# Fitting a minibinder to a Streptomyces anti-sigma factor antagonist

The site on this Streptomyces anti-sigma factor antagonist poses a problem of mixed chemistry. Helices rich in leucine and alanine offer a greasy surface, but they lie beside acidic loops and carry arginines of their own. A binder has to cover the hydrocarbon without stranding a charge away from water.

Target sequence: MVERTVDTAMHTYTVGDQFVLALRGELDLALALTLQPVMGEALPPRPGTVVVNLCQVSFMDCSGLALLCRLRERVNDRGGRLMLLSPRPVVRRLLRLAPLDERFVVIDRLLPARTLN

Starting design, a 64-residue minibinder: MVEAIKRLLEELAKKDPKFAKFKERFMAYFRFRKKNGGDISDYFSYETGILAYLIELEDYLEEQ

In silico complex, binder last:
């Protein structure tokens, strides 16, 4: 049951040197509690650029935002950087609730799959 | 303010069942905050939690 929820809500892939963590559905308390213990395990040991793809996230509250903050901490601790891809407008407004010194980097498209370091 | 928003969501859910799930999420979050002493990672204040739900609610209402 938990495994099916994780598989439905999260998958990973790579584009060039970008590690993409794609989320789907409603990033509320229930999903955040389910994903929080496993998201760090999904990361490579030296992730470089991690992109959280939010284009299929239809709802997000403070639990979802806190999950993203925690993921950023884990990525930063491993020497990487975290970026958010294509949040819907309402999610983009929610991202502004993060502290000014912890605002997320938002992108509208992945970098091309070229061999650039 | 949580109780006032709960009552609003109850009324909205009578007209459109999508608000019933919204109410469930709203109530679950604030129950968790009360039990846990903060949000899941303790990053956000009670007031920021309220604001997040009002932003989401505004979005739901505009899509009507």
């Amino acid at each position: 049951m938990v495994e099916r929820t994780v598989d439905t809500a999260m998958h990973t892939y790579t584009v060039g040197d970008q590690f993409v963590l794609a989320l789907r559905g409603e990033l509320d308390l229930a999903l955040a509690l389910t994903l929080q213990p496993v998201m760090g395990e999904a990361l490579p040991p030296r992730p470089g650029t991690v992109v959280v793809n939010l284009c299929q996230v239809s709802f997000m509250d403070c639990s979802g935002l806190a999950l993203l903050c925690r993921l950023r901490e884990r990525v930063n601790d491993r020497g990487g950087r975290l970026m958010l891809l294509s949040p819907r407008p309402v999610v983009r407004r929610l991202l502004r609730l993060a502290p000014l010194d912890e605002r997320f980097v938002v992108i509208d498209r992945l970098l091309p799959a070229r061999t650039l370091n | 303010m949580v109780e006032a928003i709960k009552r609003l969501l109850e009324e909205l859910a009578k007209k459109d069942p999508k608000f019933a799930k919204f109410k469930e999420r709203f109530m679950a979050y604030f129950r968790f905050r009360k039990k846990n002493g903060g949000d899941i990672s303790d990053y956000f204040s009670y007031e920021t939690g309220i604001l997040a739900y009002l932003i989401e609610l505004e979005d739901y209402l505009e899509e009507q």

All structures and binding effects described here are computed, and none has been measured. Each variant is made from the working design, the best so far, and compared with it. Edits are always to the binder.

## 1. Tyr43→Trp

The prediction places Tyr43→Trp far below the working design. Tyr43, in helix 3, rests on the target's Ala66 and Cys69 and hydrogen-bonds to its Glu73. Tryptophan is broader and lacks the hydroxyl, so it probably cannot reproduce that fit. No reliable bound arrangement emerges.

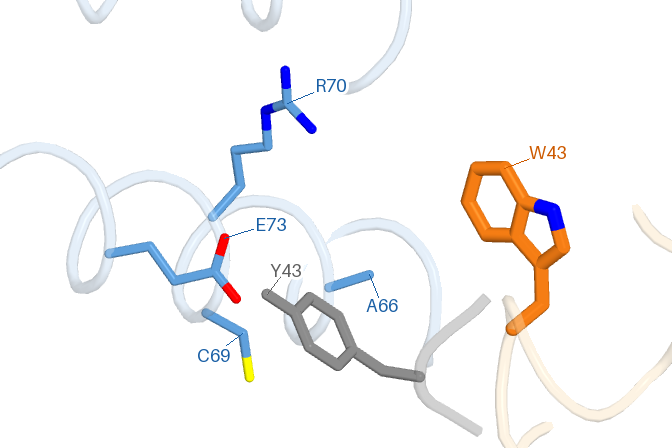
Tyr43→Trp overlaid on the earlier pose near target Ala66, Cys69 and Glu73, with the old side chain gray, the new one orange and target residues blue. These views use one predicted model apiece and draw its polar contacts as dashes; some don't hold up in repeat predictions, and the text doesn't count them.

## 2. Ala52→Tyr

The predicted binding call for Ala52→Tyr is a loss. Ala52, in helix 4, only grazes the target's Cys62 and Leu94, whereas tyrosine packs against those and Leu65, Ala98 and Pro99. Binder Tyr53 also gains Cys62. But binder Tyr43 loses Ala66 and its bond to Glu73, and Leu51 leaves Leu97. The ring seems to make room at its neighbors' expense.

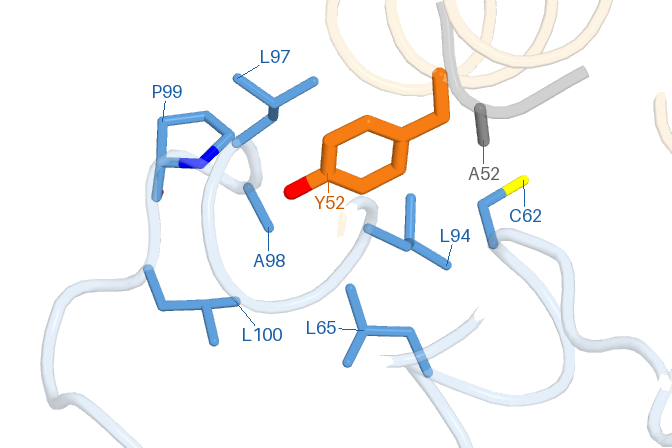
Ala52→Tyr among target Cys62, Leu65, Leu94, Ala98 and Pro99.

## 3. Arg25→Leu/Phe44→Leu/Tyr53→Arg/Asp59→Gln

The binder bearing Arg25→Leu/Phe44→Leu/Tyr53→Arg/Asp59→Gln is predicted to fall far short of the working design. Arg25, in helix 2, forms salt bridges with the target's Glu26 and Asp28, which leucine cannot do. The loop residue Phe44 covers target Cys62, Leu65 and Ala66. In helix 4, Tyr53 lies on Phe59 and hydrogen-bonds to Asp61, while Asp59 touches Val90. With all of these altered and no trustworthy complex, blame cannot be assigned.

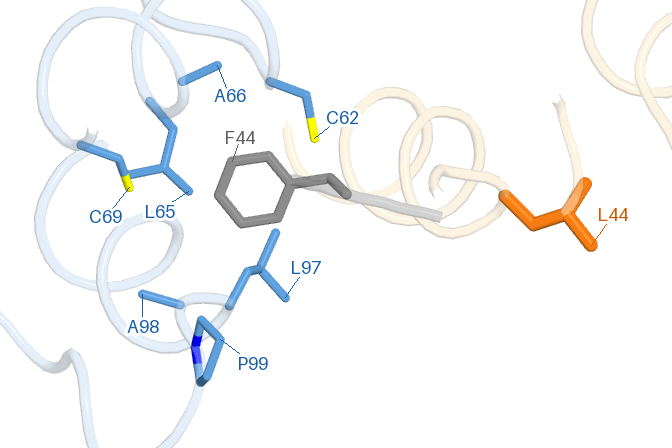
Phe44→Leu overlaid on the earlier pose beside target Cys62, Leu65 and Ala66.

## 4. Tyr43→Trp/Tyr60→Gln

With Tyr43→Trp/Tyr60→Gln, the modelled hold on the target is much looser. Tyr60, in helix 4, only brushes the target's Phe59, and glutamine removes its ring. The binder again finds no dependable placement. Since Trp43 does that alone, we learn little about position 60.

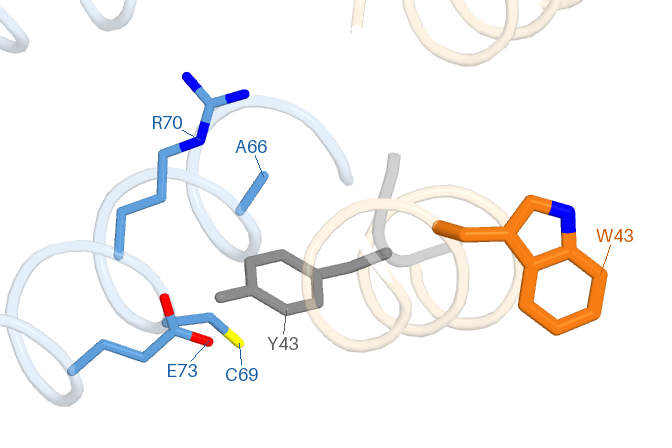
Tyr43→Trp beside target Ala66, Cys69, Arg70 and Glu73.

## 5. Phe22→Tyr/Glu56→Asp

Introducing Phe22→Tyr/Glu56→Asp sharply decreases predicted affinity. Phe22 in helix 2 and Glu56 in helix 4 both lean on the target's Phe59, and Glu56 also hydrogen-bonds to the backbone of Met60. Aspartate keeps the charge but shortens the reach, while tyrosine brings a hydroxyl toward a nonpolar contact. Either could explain why the complex becomes uncertain.

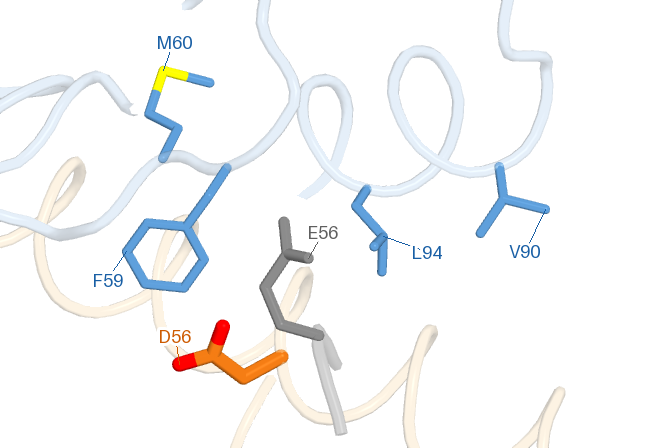
Glu56→Asp near target Phe59, Met60, Val90 and Leu94.

## 6. Phe44→Val/Gly49→Arg

If Phe44→Val/Gly49→Arg is applied, binding is expected to drop steeply. Valine is probably too short to cover the target's Cys62, Leu65 and Ala66 as the ring does. Gly49, in helix 4, just skims Cys62, and arginine may not find room there. No convincing complex forms to separate these possibilities.

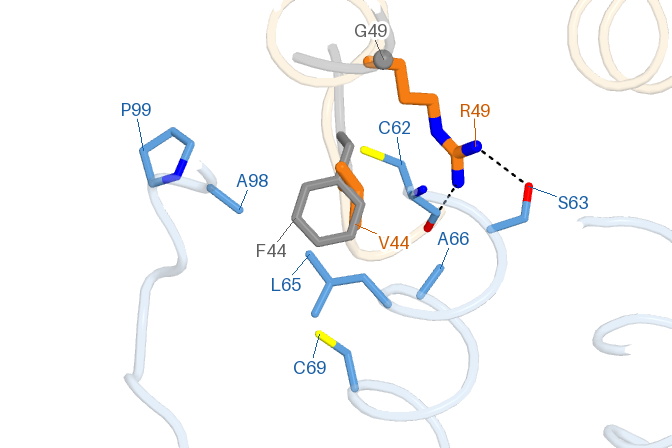
Phe44→Val/Gly49→Arg near target Cys62, Ser63, Leu65 and Ala66.

## 7. Arg25→Ala

Arg25→Ala comes out far below the working design in the prediction. Alanine gives up both the charge that pairs with the target's Glu26 and Asp28 and the chain that lies against Phe59. This edit alone leaves the binding mode unresolved, which suggests that position 25 is an anchor.

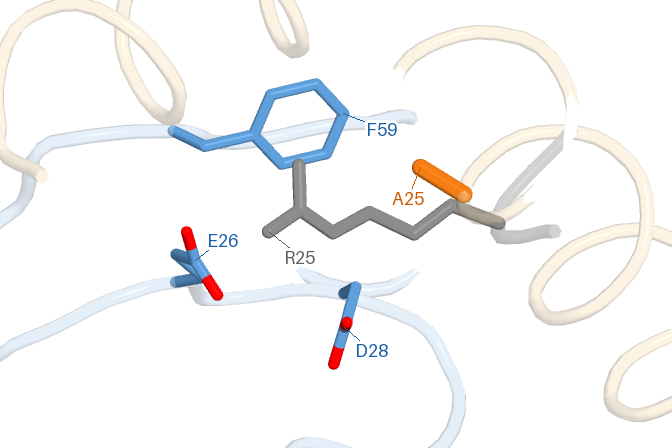
Arg25→Ala overlaid on the earlier pose facing target Glu26, Asp28 and Phe59.

## 8. Phe32→Ile/Ile55→Val

For Phe32→Ile/Ile55→Val, the computed call is a loss. In helix 2, Ile32 keeps the target's Leu29 but no longer reaches Leu33. In helix 4, Val55 keeps Arg93 and Leu97 but drops Leu94. Binder Tyr29 picks up Leu29 and Asp39 bonds to Gln36, while the Tyr43 bond to Glu73 disappears. Thinner coverage of the leucines is a plausible cause, though neither edit is isolated.

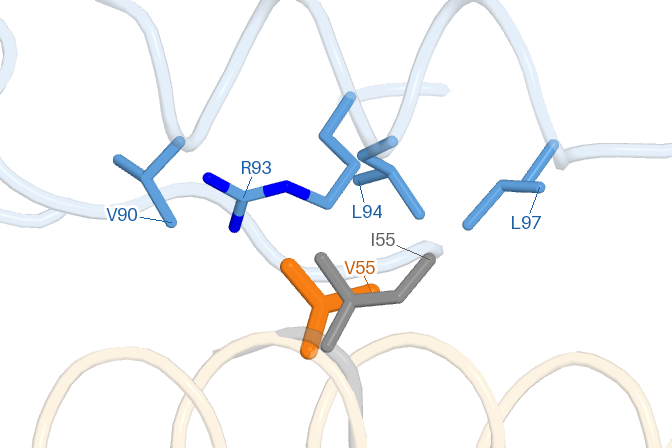
Ile55→Val against target Val90, Arg93, Leu94 and Leu97.

## 9. Ala28→Pro

The binder carrying Ala28→Pro is predicted to underperform the working design by a wide margin. Ala28 hardly meets the target's Leu29, so little direct contact is at stake, yet no credible complex remains. Proline lacks a backbone NH and probably distorts helix 2, which presents binder Arg25, Tyr29 and Phe32.

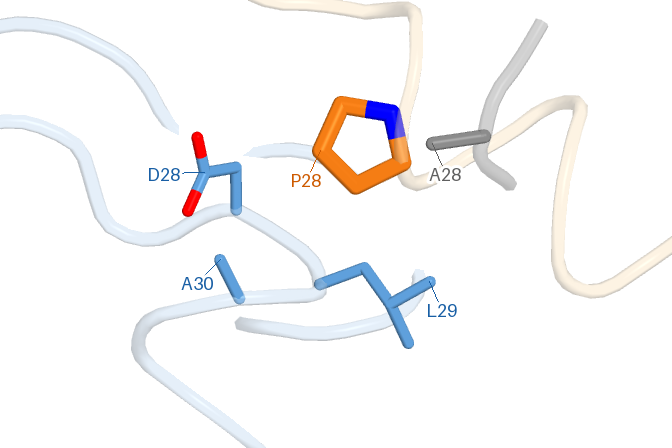
Ala28→Pro overlaid on the earlier pose near target Asp28, Leu29 and Ala30.

## 10. Arg25→Ile

The edit is Arg25→Ile, and the predicted hold is far looser. Isoleucine restores some hydrocarbon near the target's Phe59 but offers nothing to the carboxylates of Glu26 and Asp28. As with alanine, the binder cannot be placed reliably, so nonpolar bulk appears to be no substitute for charge.

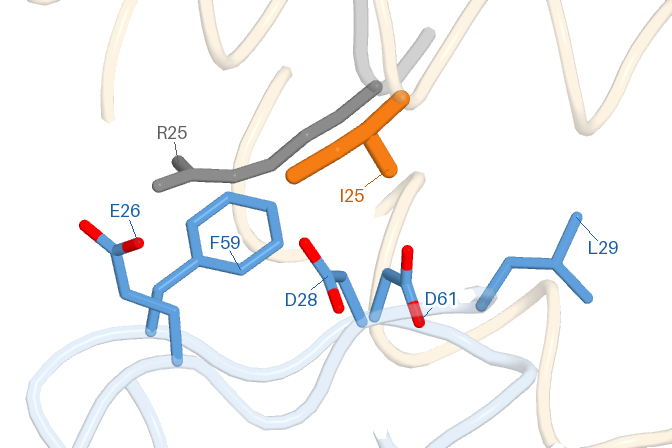
Arg25→Ile overlaid on the earlier pose near target Glu26, Asp28 and Phe59.

## 11. Phe32→Trp

Introducing Phe32→Trp lowers the computed affinity. Tryptophan sits on the target's Leu29 and Leu33 just as phenylalanine does, so the contacts do not explain the decline. The larger ring finds no new partner.

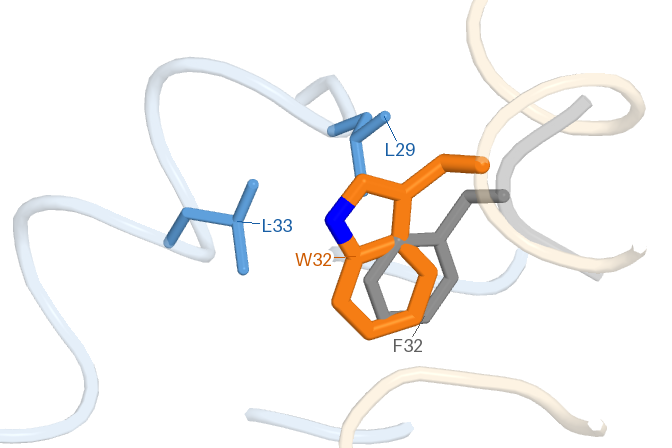
Phe32→Trp against target Leu29 and Leu33.

## 12. Tyr29→His

With Tyr29→His applied, predicted binding goes down heavily. Tyr29 extends from helix 2 onto the target's Cys62. Histidine is shorter and more polar, and may cover that cysteine poorly. The resulting complex is too uncertain to confirm this.

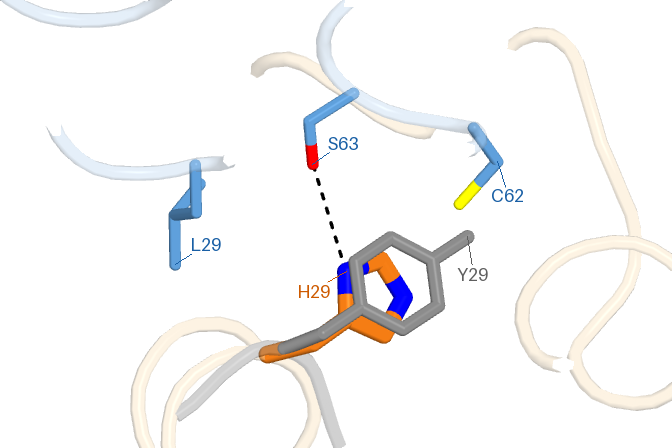
Tyr29→His near target Leu29, Cys62 and Ser63.

## 13. Arg25→Gln/Leu51→Val

The calculation puts Arg25→Gln/Leu51→Val far beneath the working design. Glutamine can donate hydrogen bonds but cannot form salt bridges with the target's Glu26 and Asp28. Valine shortens the helix 4 side chain that meets Leu97. The lack of a well-defined complex matches the other neutral replacements at 25, although Val51 may contribute.

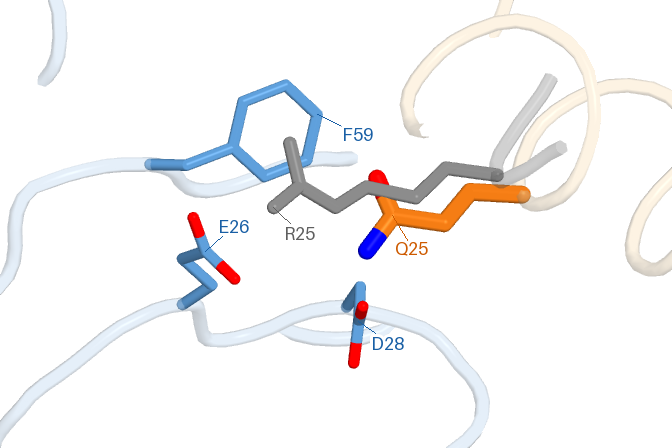
Arg25→Gln overlaid on the earlier pose opposite target Glu26, Asp28 and Phe59.

## 14. Glu56→Gln

The predicted call for Glu56→Gln is a large gain. Glutamine keeps the packing on the target's Phe59 and the hydrogen bond to the Met60 backbone, and adds contact with Leu94. A carboxylate is costly to strip of water in such nonpolar surroundings, and an amide of the same length probably avoids much of that cost. This variant becomes the working design.

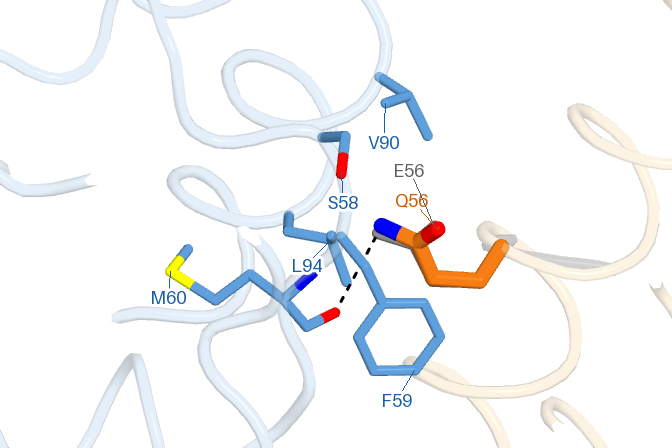
Glu56→Gln among target Phe59, Met60, Val90 and Leu94.

## 15. Arg25→Tyr/Phe44→Leu/Asp59→Asn/Tyr60→Trp

The binder with Arg25→Tyr/Phe44→Leu/Asp59→Asn/Tyr60→Trp does far worse than the working design in the prediction. Position 25 again loses its charge, and leucine replaces a Phe44 ring that now also reaches the target's Cys69. Asn59 neutralizes the residue beside Val90, and Trp60 enlarges a ring now resting on Phe59. Losing the salt bridges could suffice to explain the uncertain docking, so the other edits remain unjudged.

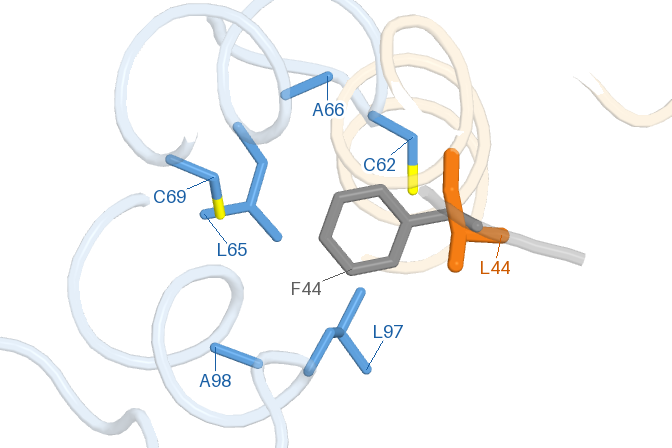
Phe44→Leu overlaid on the earlier pose by target Cys62, Leu65, Ala66 and Cys69.

## 16. Tyr29→Lys/Phe44→Trp/Gly49→Asn/Tyr53→Glu

Under Tyr29→Lys/Phe44→Trp/Gly49→Asn/Tyr53→Glu, the computed hold is very much looser. Binder positions 29, 44 and 49 all border the target's Cys62, and they acquire a charge, a larger ring and an amide, respectively. Glu53 puts an acid where tyrosine bonds to Asp61, inviting repulsion. No reliable complex survives to show which matters most.

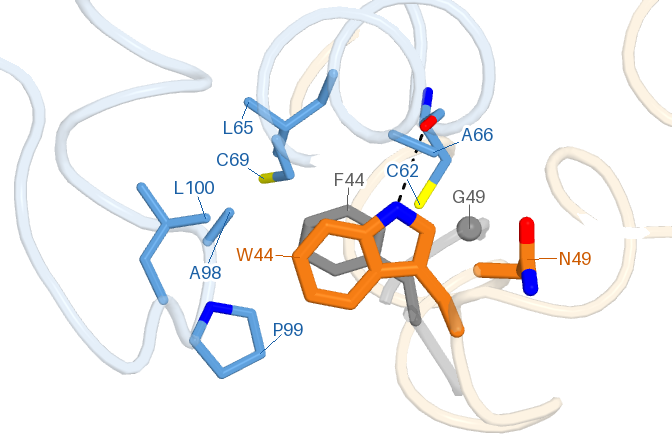
Phe44→Trp/Gly49→Asn around target Cys62, Leu65, Ala66 and Cys69.

## 17. Tyr53→Phe

Introducing Tyr53→Phe decreases predicted affinity. The ring still lies on the target's Phe59 and Asp61, but without a hydroxyl it cannot hydrogen-bond to that aspartate. Binder Gln56 also loses its bond to Met60, while Ser41 gains one to Arg70. The hydroxyl evidently contributes something that packing alone does not.

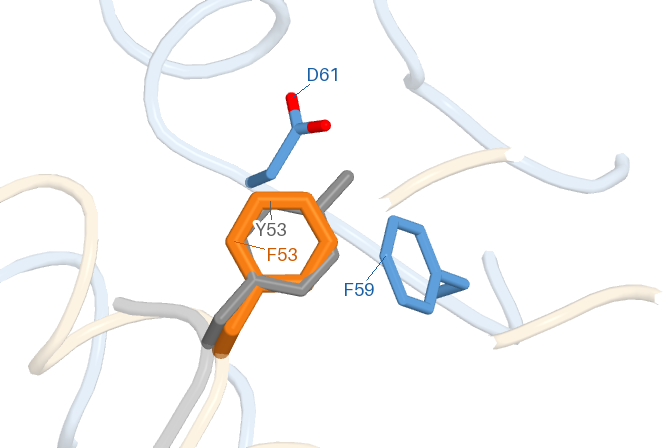
Tyr53→Phe beside target Phe59 and Asp61.

## 18. Arg25→Lys/Asp39→Glu

If Arg25→Lys/Asp39→Glu is applied, binding is expected to go up. Lysine preserves the salt bridges to the target's Glu26 and Asp28 and the packing on Phe59, which supports positive charge as the requirement here. In helix 3, Asp39 only grazes Cys62 and Ala66, whereas Glu39 makes a backbone hydrogen bond with Arg70. Binder Ile40 loses Leu33. The credit cannot be divided, and both edits enter the working design.

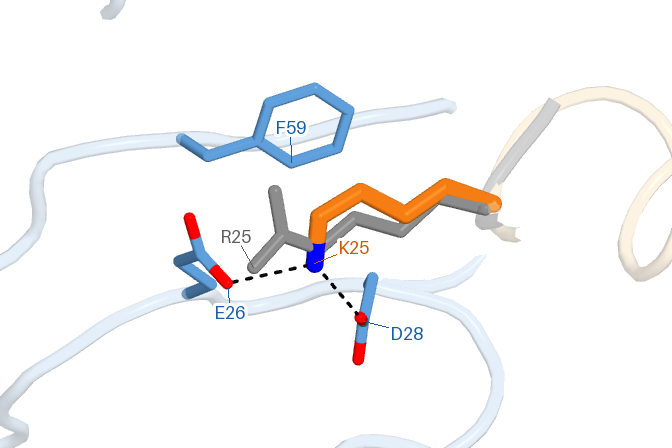
Arg25→Lys with target Glu26, Asp28 and Phe59.

## 19. Arg7→Lys/Phe32→Tyr/Glu39→Met/Asp59→Glu

The prediction ranks Arg7→Lys/Phe32→Tyr/Glu39→Met/Asp59→Glu above the working design. Met39 trades the backbone bond with Arg70 for packing across the target's Gln36, Ala66, Leu67 and Arg70, a surface that should suit a flexible nonpolar chain. Tyr32 retains Leu29 and Leu33, Glu59 retains Val90, and position 7 in helix 1 has no persistent target contact before or after. Binder Tyr29 gains Asp61 and Thr48 gains Cys62, while Gln56 loses its Met60 bond. Methionine is a tempting explanation, but it is not tested alone. All four edits are kept.

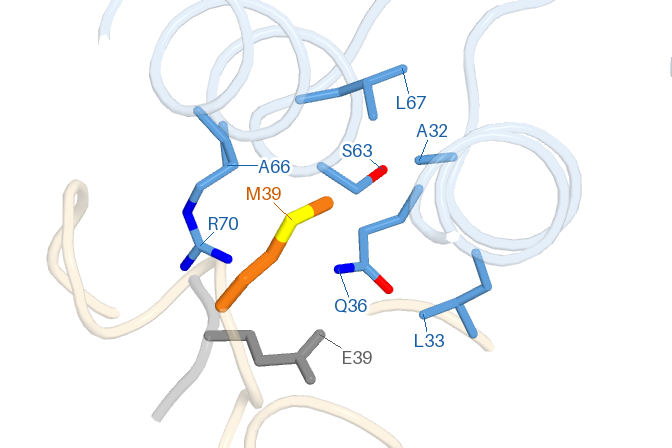
Glu39→Met among target Gln36, Ala66, Leu67 and Arg70.

## The final design

Variant 19 is the best overall, predicted to bind far better than the start and with a confidently modelled interface. Relative to the start, it carries Arg7→Lys/Arg25→Lys/Phe32→Tyr/Asp39→Met/Glu56→Gln/Asp59→Glu.

Final sequence: MVEAIKKLLEELAKKDPKFAKFKEKFMAYFRYRKKNGGMISDYFSYETGILAYLIQLEEYLEEQ

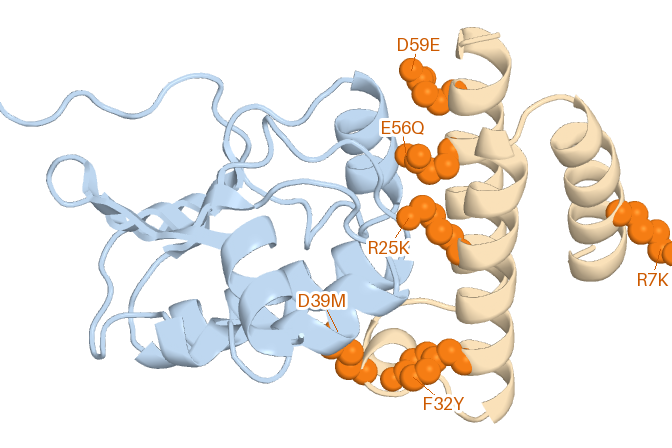
The whole final complex, with the target pale blue, the binder pale orange and side chains that differ from the start as orange spheres.

## What this target wants

At the acidic loops, the predictions favor a long, positive side chain at binder position 25, facing the target's Glu26 and Asp28, and a tyrosine at 53 to bond with Asp61. Around the target's Phe59, they favor neutral glutamine over glutamate at 56, with binder Phe22 and Tyr60 packing alongside. The gain from Gln56 is the clearest from any single edit.

Along the target helix running from Cys62 to Glu73, the favored binder residues are Tyr29, Tyr43 with its hydroxyl on Glu73, and Phe44, although Phe44 is only ever replaced alongside other edits. Met39 and Ile40 extend that coverage. A phenylalanine or tyrosine at 32 suits the target's Leu29 and Leu33. Binder Leu51 and Ile55 cover the region of Leu94 and Leu97, and Glu58 pairs with Arg93.

The predictions argue against a neutral residue at 25, histidine at 29, tryptophan at 32 or 43, a bulky ring at 52, and proline within helix 2. They favor adding contact only where the existing anchors can stay in place.